# Side-chain choices for a nanobody against a Eubacteriales cytoplasmic protein

A phenylalanine sits in a loop of the target, a cytoplasmic protein from Eubacteriales, offering its aromatic ring at a site that mixes hydrophobic and charged side chains.

Target sequence: MKIKDLLPIGSIVRLQNGQKRLMITGVLQSKEDELDKQYDYLGILYPEGHIGGDFQYLFNHEDIDEIVFRGYEDQERQVFLNKLVGLYHQ

Starting nanobody (VHH) sequence: QVQLQESGGGLVQAGGSLRLSCAVSGITEPIDIFYWYRQAPGKQRELVAIILKKGKTFYADSAKGRFTISRDNTKNTVYLQMDNLKPEDTAVYYCNALFKLNGYWGQGTQVTVSS

Predicted structure:
């Protein structure tokens, strides 16, 4: 997946294996015990928000069945994505 | 097949207490999150309380200090102890369970608080 195609943080999605909605809070994340495996997204439960570490979910763009809401985008975000492209080449 | 069965509702005088129960069948692992909701006639369904797998709880303002949510993971059962009940607590109470990003609902139990 190309970095420029990542959903913005604050996007609300539903995955293919569930009914519960998640809000995207991070991109390009790894589990602490699996640093060699990168996921496109980190999400938390919607609408609960952050309710503890046991309710943080790592997933990839292909796991998304529905994009319920696309998060906020502006120039600051575009600058951030361009920096990521440079770091990951990529 | 997953089923949630609420019980413990009924008629009670203002100032009284009730304890609701909701038992889950069809799932043997502990439920990730239990919720209690309620819906009074002519009103939207509203959240009352939440309890996480490890016991952390959250309450709506209307429930704080009067209601206590608890759970027994060995029985996959959630409880709502309701004290100092008021007529405005009259509603159908629903349990809701989240397990591996799937939500399950009970059929509801009526609570009626007379003045």
């Amino acid at each position: 997946m190309k970095i420029k195609d990542l959903l913005p943080i604050g996007s609300i999605v539903r995955l293919q294996n569930g009914q519960k909605r998640l809000m995207i809070t991070g991109v390009l994340q790894s589990k602490e015990d699996e640093l060699d495996k990168q996921y496109d997204y980190l999400g938390i439960l919607y609408p609960e928000g952050h309710i503890g570490g046991d309710f943080q979910y790592l997933f990839n763009h292909e796991d998304i069945d529905e994009i319920v809401f696309r998060g906020y985008e502006d120039q600051e975000r575009q600058v951030f994505l361009n920096k990521l492209v440079g770091l990951y080449h990529q | 097949q997953v089923q949630l069965q609420e019980s413990g509702g009924g008629l009670v005088q203002a100032g009284g207490s009730l304890r609701l129960s909701c038992a889950v069948s069809g799932i043997t692992e502990p439920i990730d999150i239990f919720y209690w909701y309620r819906q009074a006639p002519g009103k939207q369904r509203e959240l009352v309380a939440i309890i996480l797998k490890k016991g952390k709880t959250f309450y709506a303002d209307s429930a704080k200090g009067r209601f206590t949510i608890s759970r027994d993971n060995t029985k996959n059962t959630v409880y709502l102890q309701m004290d100092n009940l008021k007529p405005e607590d009259t509603a159908v109470y629903y349990c809701n369970a989240l397990f591996k990003l799937n939500g399950y609902w009970g059929q509801g139990t009526q609570v009626t608080v007379s003045s």

All structures here, and every gain, loss or tie in binding, were computed rather than measured. Numbering runs sequentially along each chain and follows no antibody scheme.

In the starting model, the binder's CDR1 and CDR2 loops met target E48, I51, D54 and F55. Its CDR3 lay against target Q19, K20, L22, L45 and Y57.

## 1. D to G at position 32

When D to G at position 32 was introduced into the starting design, predicted binding weakened. This CDR1 residue only grazed target F55 before and after, while binder F58 lost its contact with target I51. Removing a charge or loosening the backbone may have been responsible.

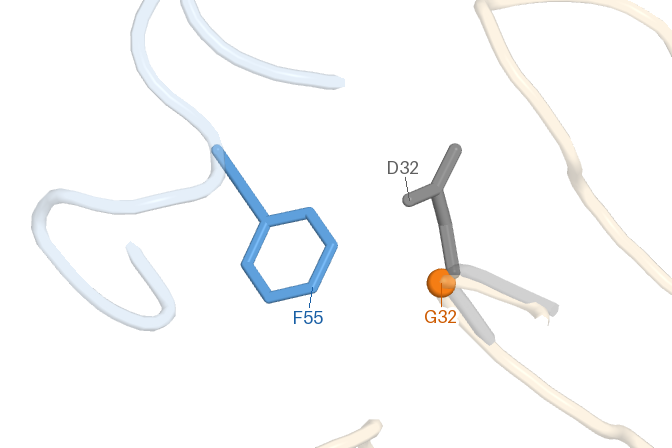
D to G at position 32 is shown near target F55, with the old side chain in gray, the new in orange and target residues in blue. Throughout, dashed lines are the polar contacts of just the one model drawn; a bond that most other predictions lack is treated as absent in the text.

## 2. D to M at position 32

D to M at position 32, compared with the running best, was predicted to reduce affinity. Methionine rested against target F55, which aspartate had only brushed. The added contact did not explain the decline, which suggested that the acidic group was worth more than the packing.

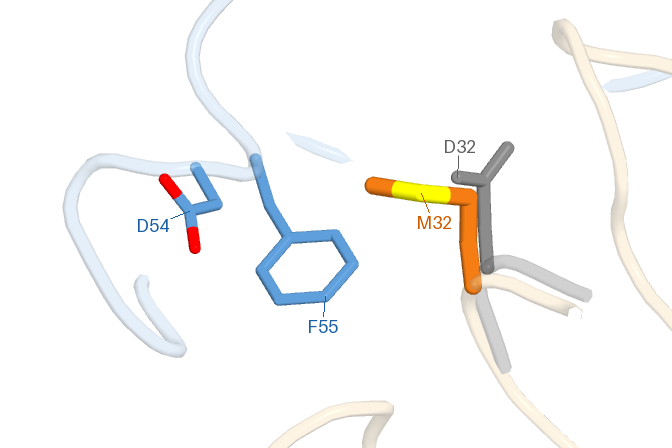
D to M at position 32 is shown with target D54 and F55.

## 3. L to E at position 98

Adding L to E at position 98 made modelled binding far weaker. In CDR3, leucine had lain against target K20 and L45, but with glutamate the binder could not be placed reliably. Despite the nearby lysine, burying a charge beside hydrophobic L45 was probably costly.

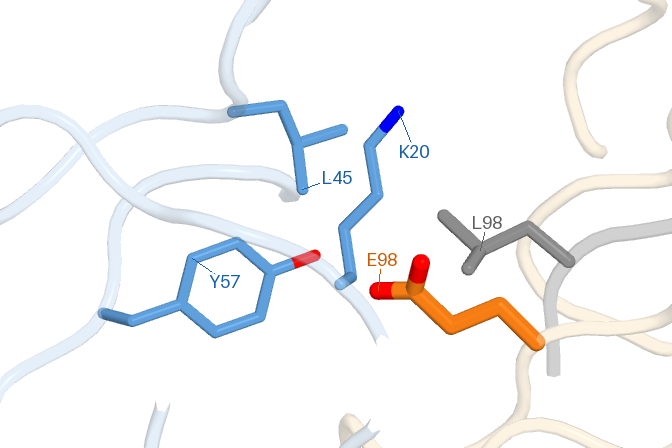
L to E at position 98 is shown with target K20, L45 and Y57.

## 4. K to Y at position 54

K to Y at position 54 in the binder was expected to lower affinity. The CDR2 lysine had formed a salt bridge with target D54, whereas uncharged tyrosine hardly reached that residue. Binder F58 also came away from target I51, though the missing charge pair seemed the simplest explanation.

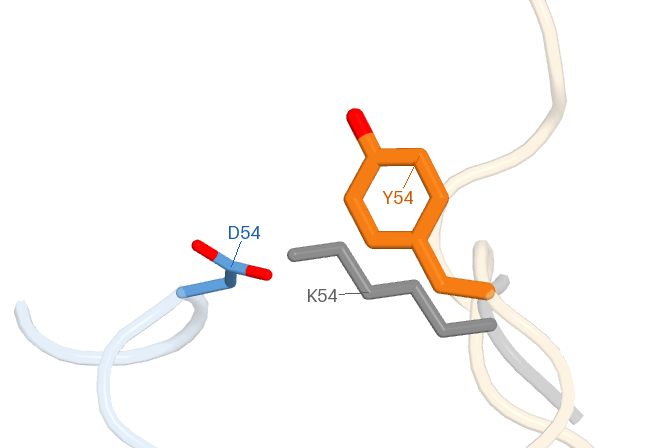
K to Y at binder position 54 is shown with target D54.

## 5. N to L at position 102

Relative to the running best, N to L at position 102 gave a poorer predicted binder. The CDR3 asparagine had skimmed target N17, G18 and Q19. Leucine settled against the last two, while binder F58 lost target I51. This polar target loop may have offered little reward for a hydrophobic side chain.

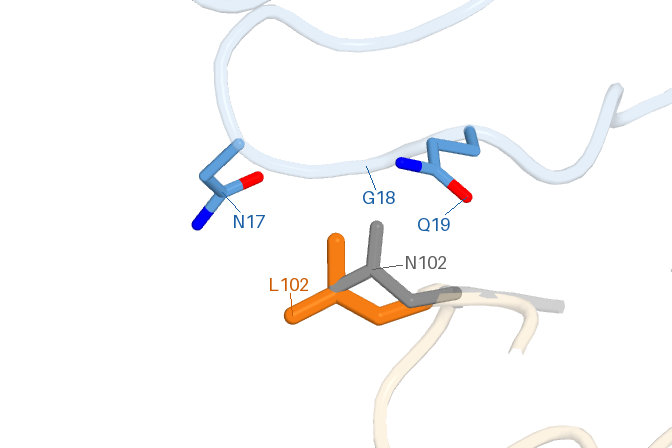
N to L at position 102 is shown with target N17, G18 and Q19.

## 6. Y to F at position 35

When Y to F at position 35 was introduced, computed binding weakened sharply. The CDR1 tyrosine had both touched and hydrogen-bonded to target E48, and the variant yielded no dependable binding geometry. Since phenylalanine lacks only the hydroxyl, that hydrogen bond appeared to anchor the interface.

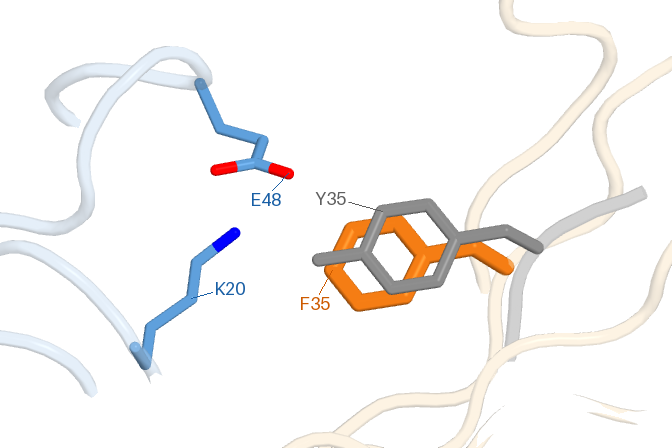
Y to F at position 35 is shown with target K20 and E48.

## 7. D to E at position 32

D to E at position 32, compared with the running best, was predicted to preserve affinity. The longer glutamate reached target F55 more fully, while binder L52 lost contact with target I51. Keeping the negative charge may have set it apart from glycine and methionine. The starting design remained the running best.

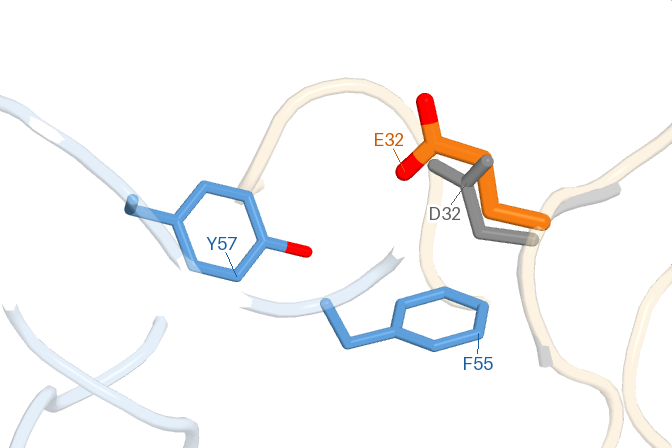
D to E at position 32 is shown with target F55 and Y57.

## 8. I to W at position 50

Adding I to W at position 50 made modelled binding tighter. The CDR2 isoleucine had made no lasting contact with the target, whereas tryptophan lay against target E48 and I51. Its broad ring plausibly filled a gap, outweighing the contact lost between binder F58 and target I51. The substitution was carried forward.

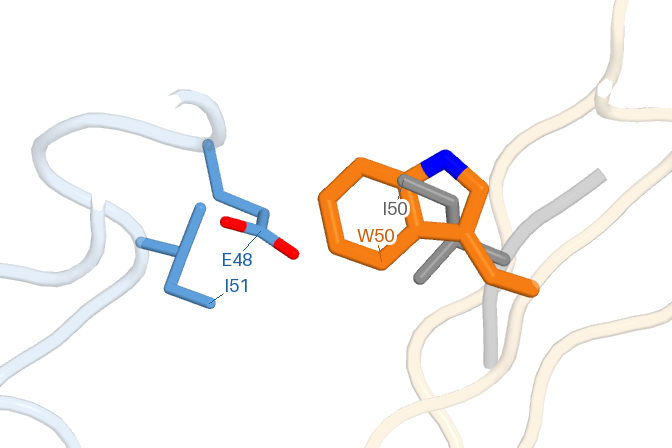
I to W at position 50 is shown with target E48 and I51.

## 9. G to F at position 103

G to F at position 103 in the binder was expected to raise affinity. This CDR3 position kept its backbone hydrogen bond to target Q19 and gained packing against target K20, whose long carbon chain can support an aromatic ring. Binder N102 also gained a hydrogen bond to the backbone of target N17. Both may have helped, and F103 joined W50 in the running best.

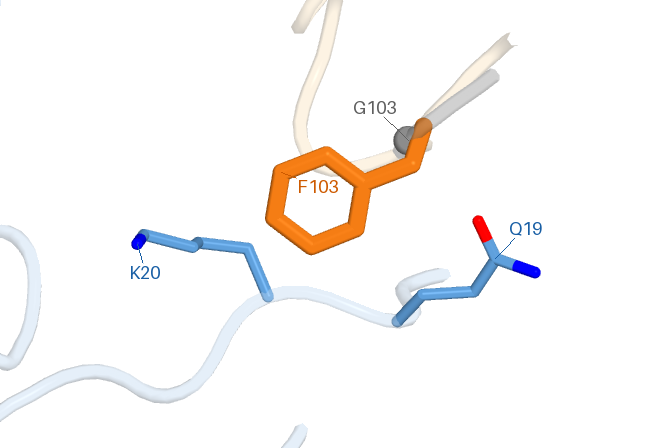
G to F at position 103 is shown with target Q19 and K20.

## 10. L to A at position 52

Relative to the running best, L to A at position 52 gave a better predicted binder. The CDR2 leucine had touched target I51 and F55, and alanine kept only F55. However, binder D32 now rested on target F55, and binder I33 reached target E48 and I51. Trimming the side chain perhaps let CDR1 sit closer. A52 was kept alongside W50 and F103.

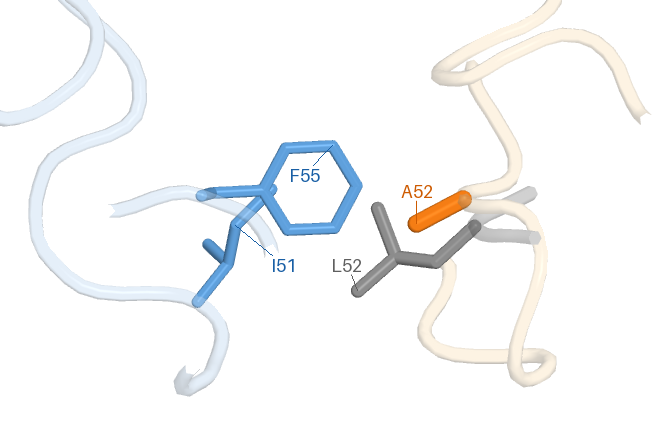
L to A at position 52 is shown with target I51 and F55.

## 11. L to W at position 101

When L to W at position 101 was introduced, predicted binding fell steeply. Both residues made backbone-to-backbone hydrogen bonds from CDR3 to target Q19 and K20, and both contacted target L22 and Y57. Tryptophan exchanged packing against target K20 for target L15. That modest change did not explain so large a loss, though the ring may have been too bulky.

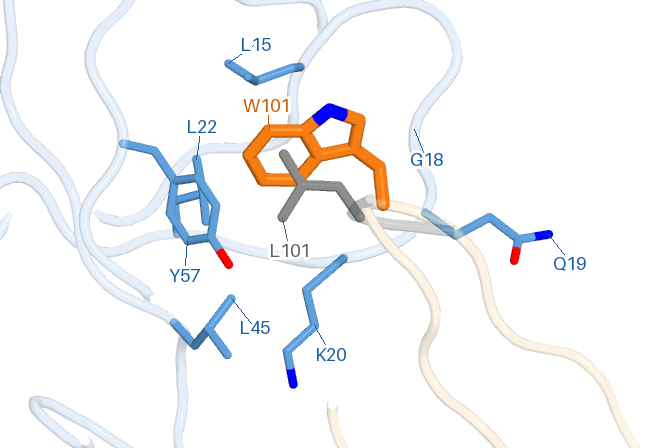
L to W at position 101 is shown with target residues including L15, Q19, K20, L22 and Y57.

## 12. L to A at position 98

L to A at position 98, compared with the running best, was predicted to reduce affinity. Alanine kept neither of leucine's contacts with target K20 and L45. Together with the glutamate variant, this suggested that the position needed both reach and hydrophobic character.

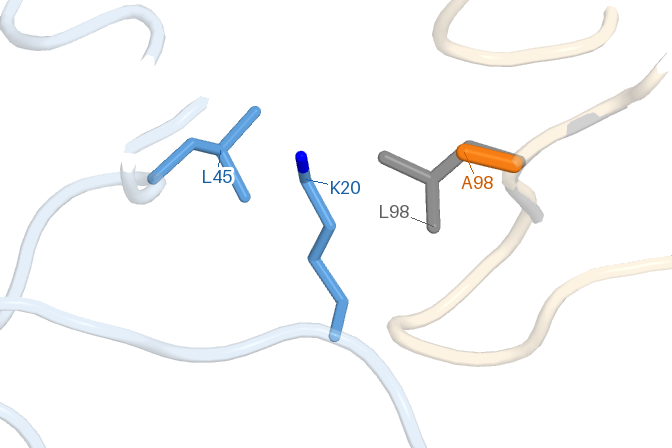
L to A at position 98 is shown with target K20 and L45.

## 13. F to P at position 103

Adding F to P at position 103 made modelled binding weaker. Proline, which has no backbone amide hydrogen, still touched target Q19 but lost the hydrogen bond to it and the packing against target K20. Elsewhere, binder W50 and K54 gained contacts while I33 and K53 lost some. The losses at position 103 were a likely cause.

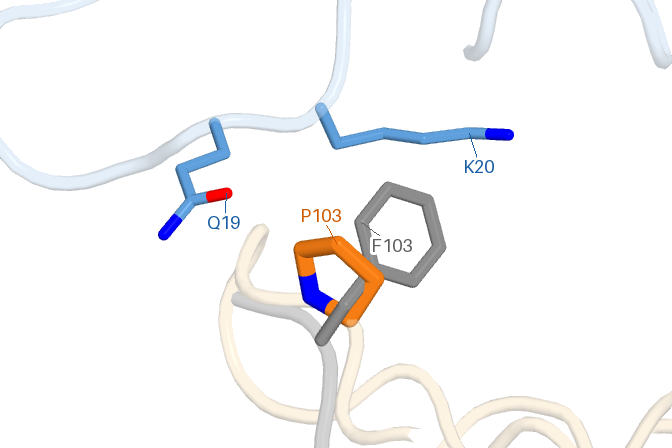
F to P at position 103 is shown with target Q19 and K20.

## 14. A to P at position 52

A to P at position 52 in the binder was expected to leave affinity intact. Proline met target F55 as alanine had. Binder W50 gained contact with target I51 as binder I33 and K56 lost it, and binder D32 slipped off target F55. Either compact residue seemed acceptable, and the running best kept alanine.

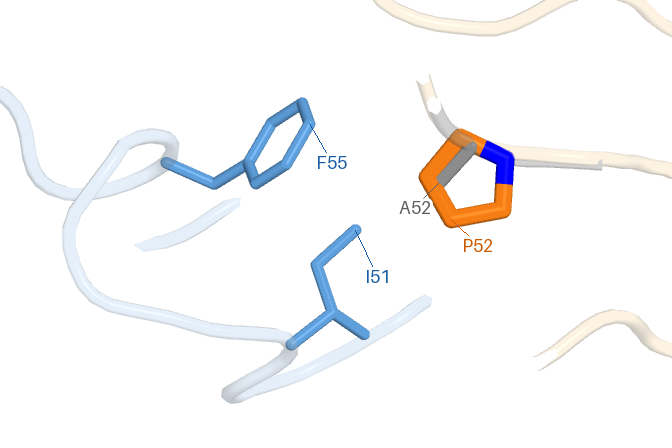
A to P at position 52 is shown with target I51 and F55.

## 15. D to L at position 32

Relative to the running best, D to L at position 32 gave a poorer predicted binder. Both side chains lay against target F55. Binder K53 even gained a salt bridge to target D54, and binder N102 gained packing against target Q19. These contacts did not account for the decline, but it fitted the apparent preference for an acid here.

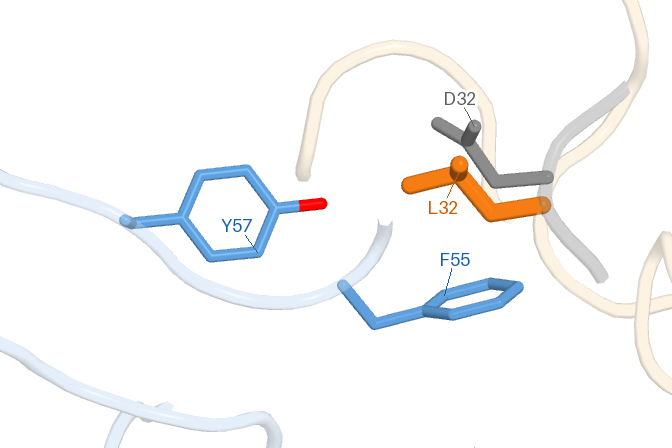
D to L at position 32 is shown with target F55 and Y57.

## 16. F to Q at position 103

When F to Q at position 103 was introduced, computed binding weakened. Glutamine retained the backbone hydrogen bond to target Q19 but lacked the ring's packing against target Q19 and K20. Binder I33 and K53 also lost contacts, although W50 reached target I51. The ring therefore seemed to contribute something beyond the backbone bond.

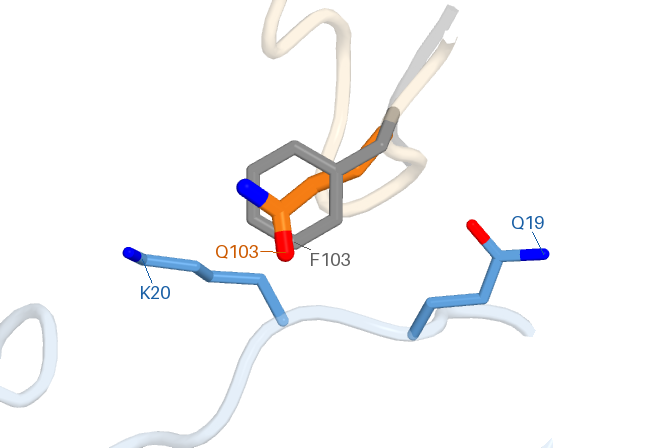
F to Q at position 103 is shown with target Q19 and K20.

## 17. Y to W at position 35

Y to W at position 35, compared with the running best, was predicted to reduce affinity. Tyrosine by now hydrogen-bonded to both target K20 and E48. Tryptophan only brushed them, and binder I33 lost contact with target E48. As with phenylalanine, an aromatic ring apparently could not stand in for a well-placed hydroxyl.

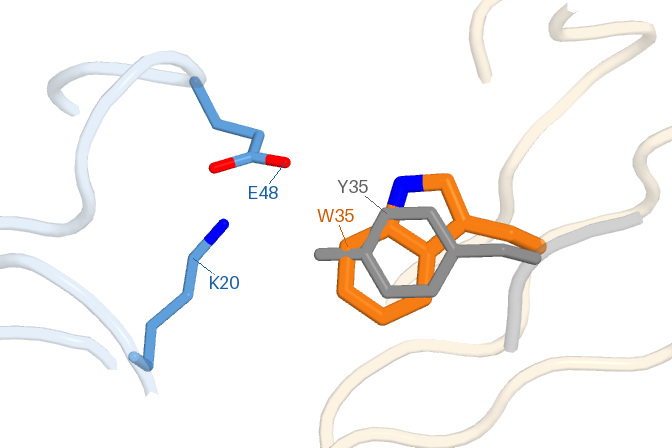
Y to W at position 35 is shown with target K20 and E48.

## The overall best design

The best design combined I to W at position 50, L to A at position 52 and G to F at position 103. It was predicted to bind far better than the starting nanobody, and its interface was modelled with confidence.

Final sequence: QVQLQESGGGLVQAGGSLRLSCAVSGITEPIDIFYWYRQAPGKQRELVAWIAKKGKTFYADSAKGRFTISRDNTKNTVYLQMDNLKPEDTAVYYCNALFKLNFYWGQGTQVTVSS

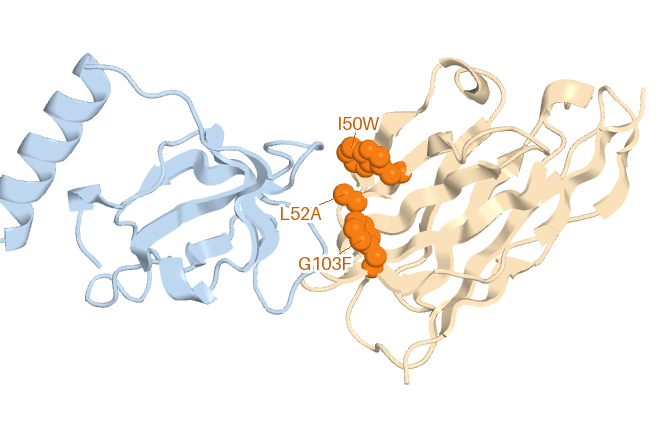
The final complex is shown with the target in pale blue, the binder in pale orange and the side chains that differ from the start as orange spheres.

## What this target wants from a binder

The predictions favored an interface built around binder Y35, L98 and L101. Position 35 called for the tyrosine hydroxyl, directed at target E48 and K20. Leucine suited position 98, against target K20 and L45, and position 101, against target K20, L22 and Y57, where the two backbones also paired.

Around these, the models favored aromatic rings at binder position 50, beside target E48, and position 103, over target Q19 and K20. They preferred a compact residue at position 52 and an acidic one at position 32, both next to target F55. Lysine at position 54 supplied the charge partner for target D54, and asparagine at position 102 suited the target's polar loop from N17 to Q19.

The predictions argued most strongly against phenylalanine at position 35, glutamate at 98 and tryptophan at 101. They also disfavored shortening L98, enlarging Y35, giving up the ring of F103, or making D32 or N102 hydrophobic. Added packing was not enough to improve predicted binding when it came at the price of a polar or charged side chain.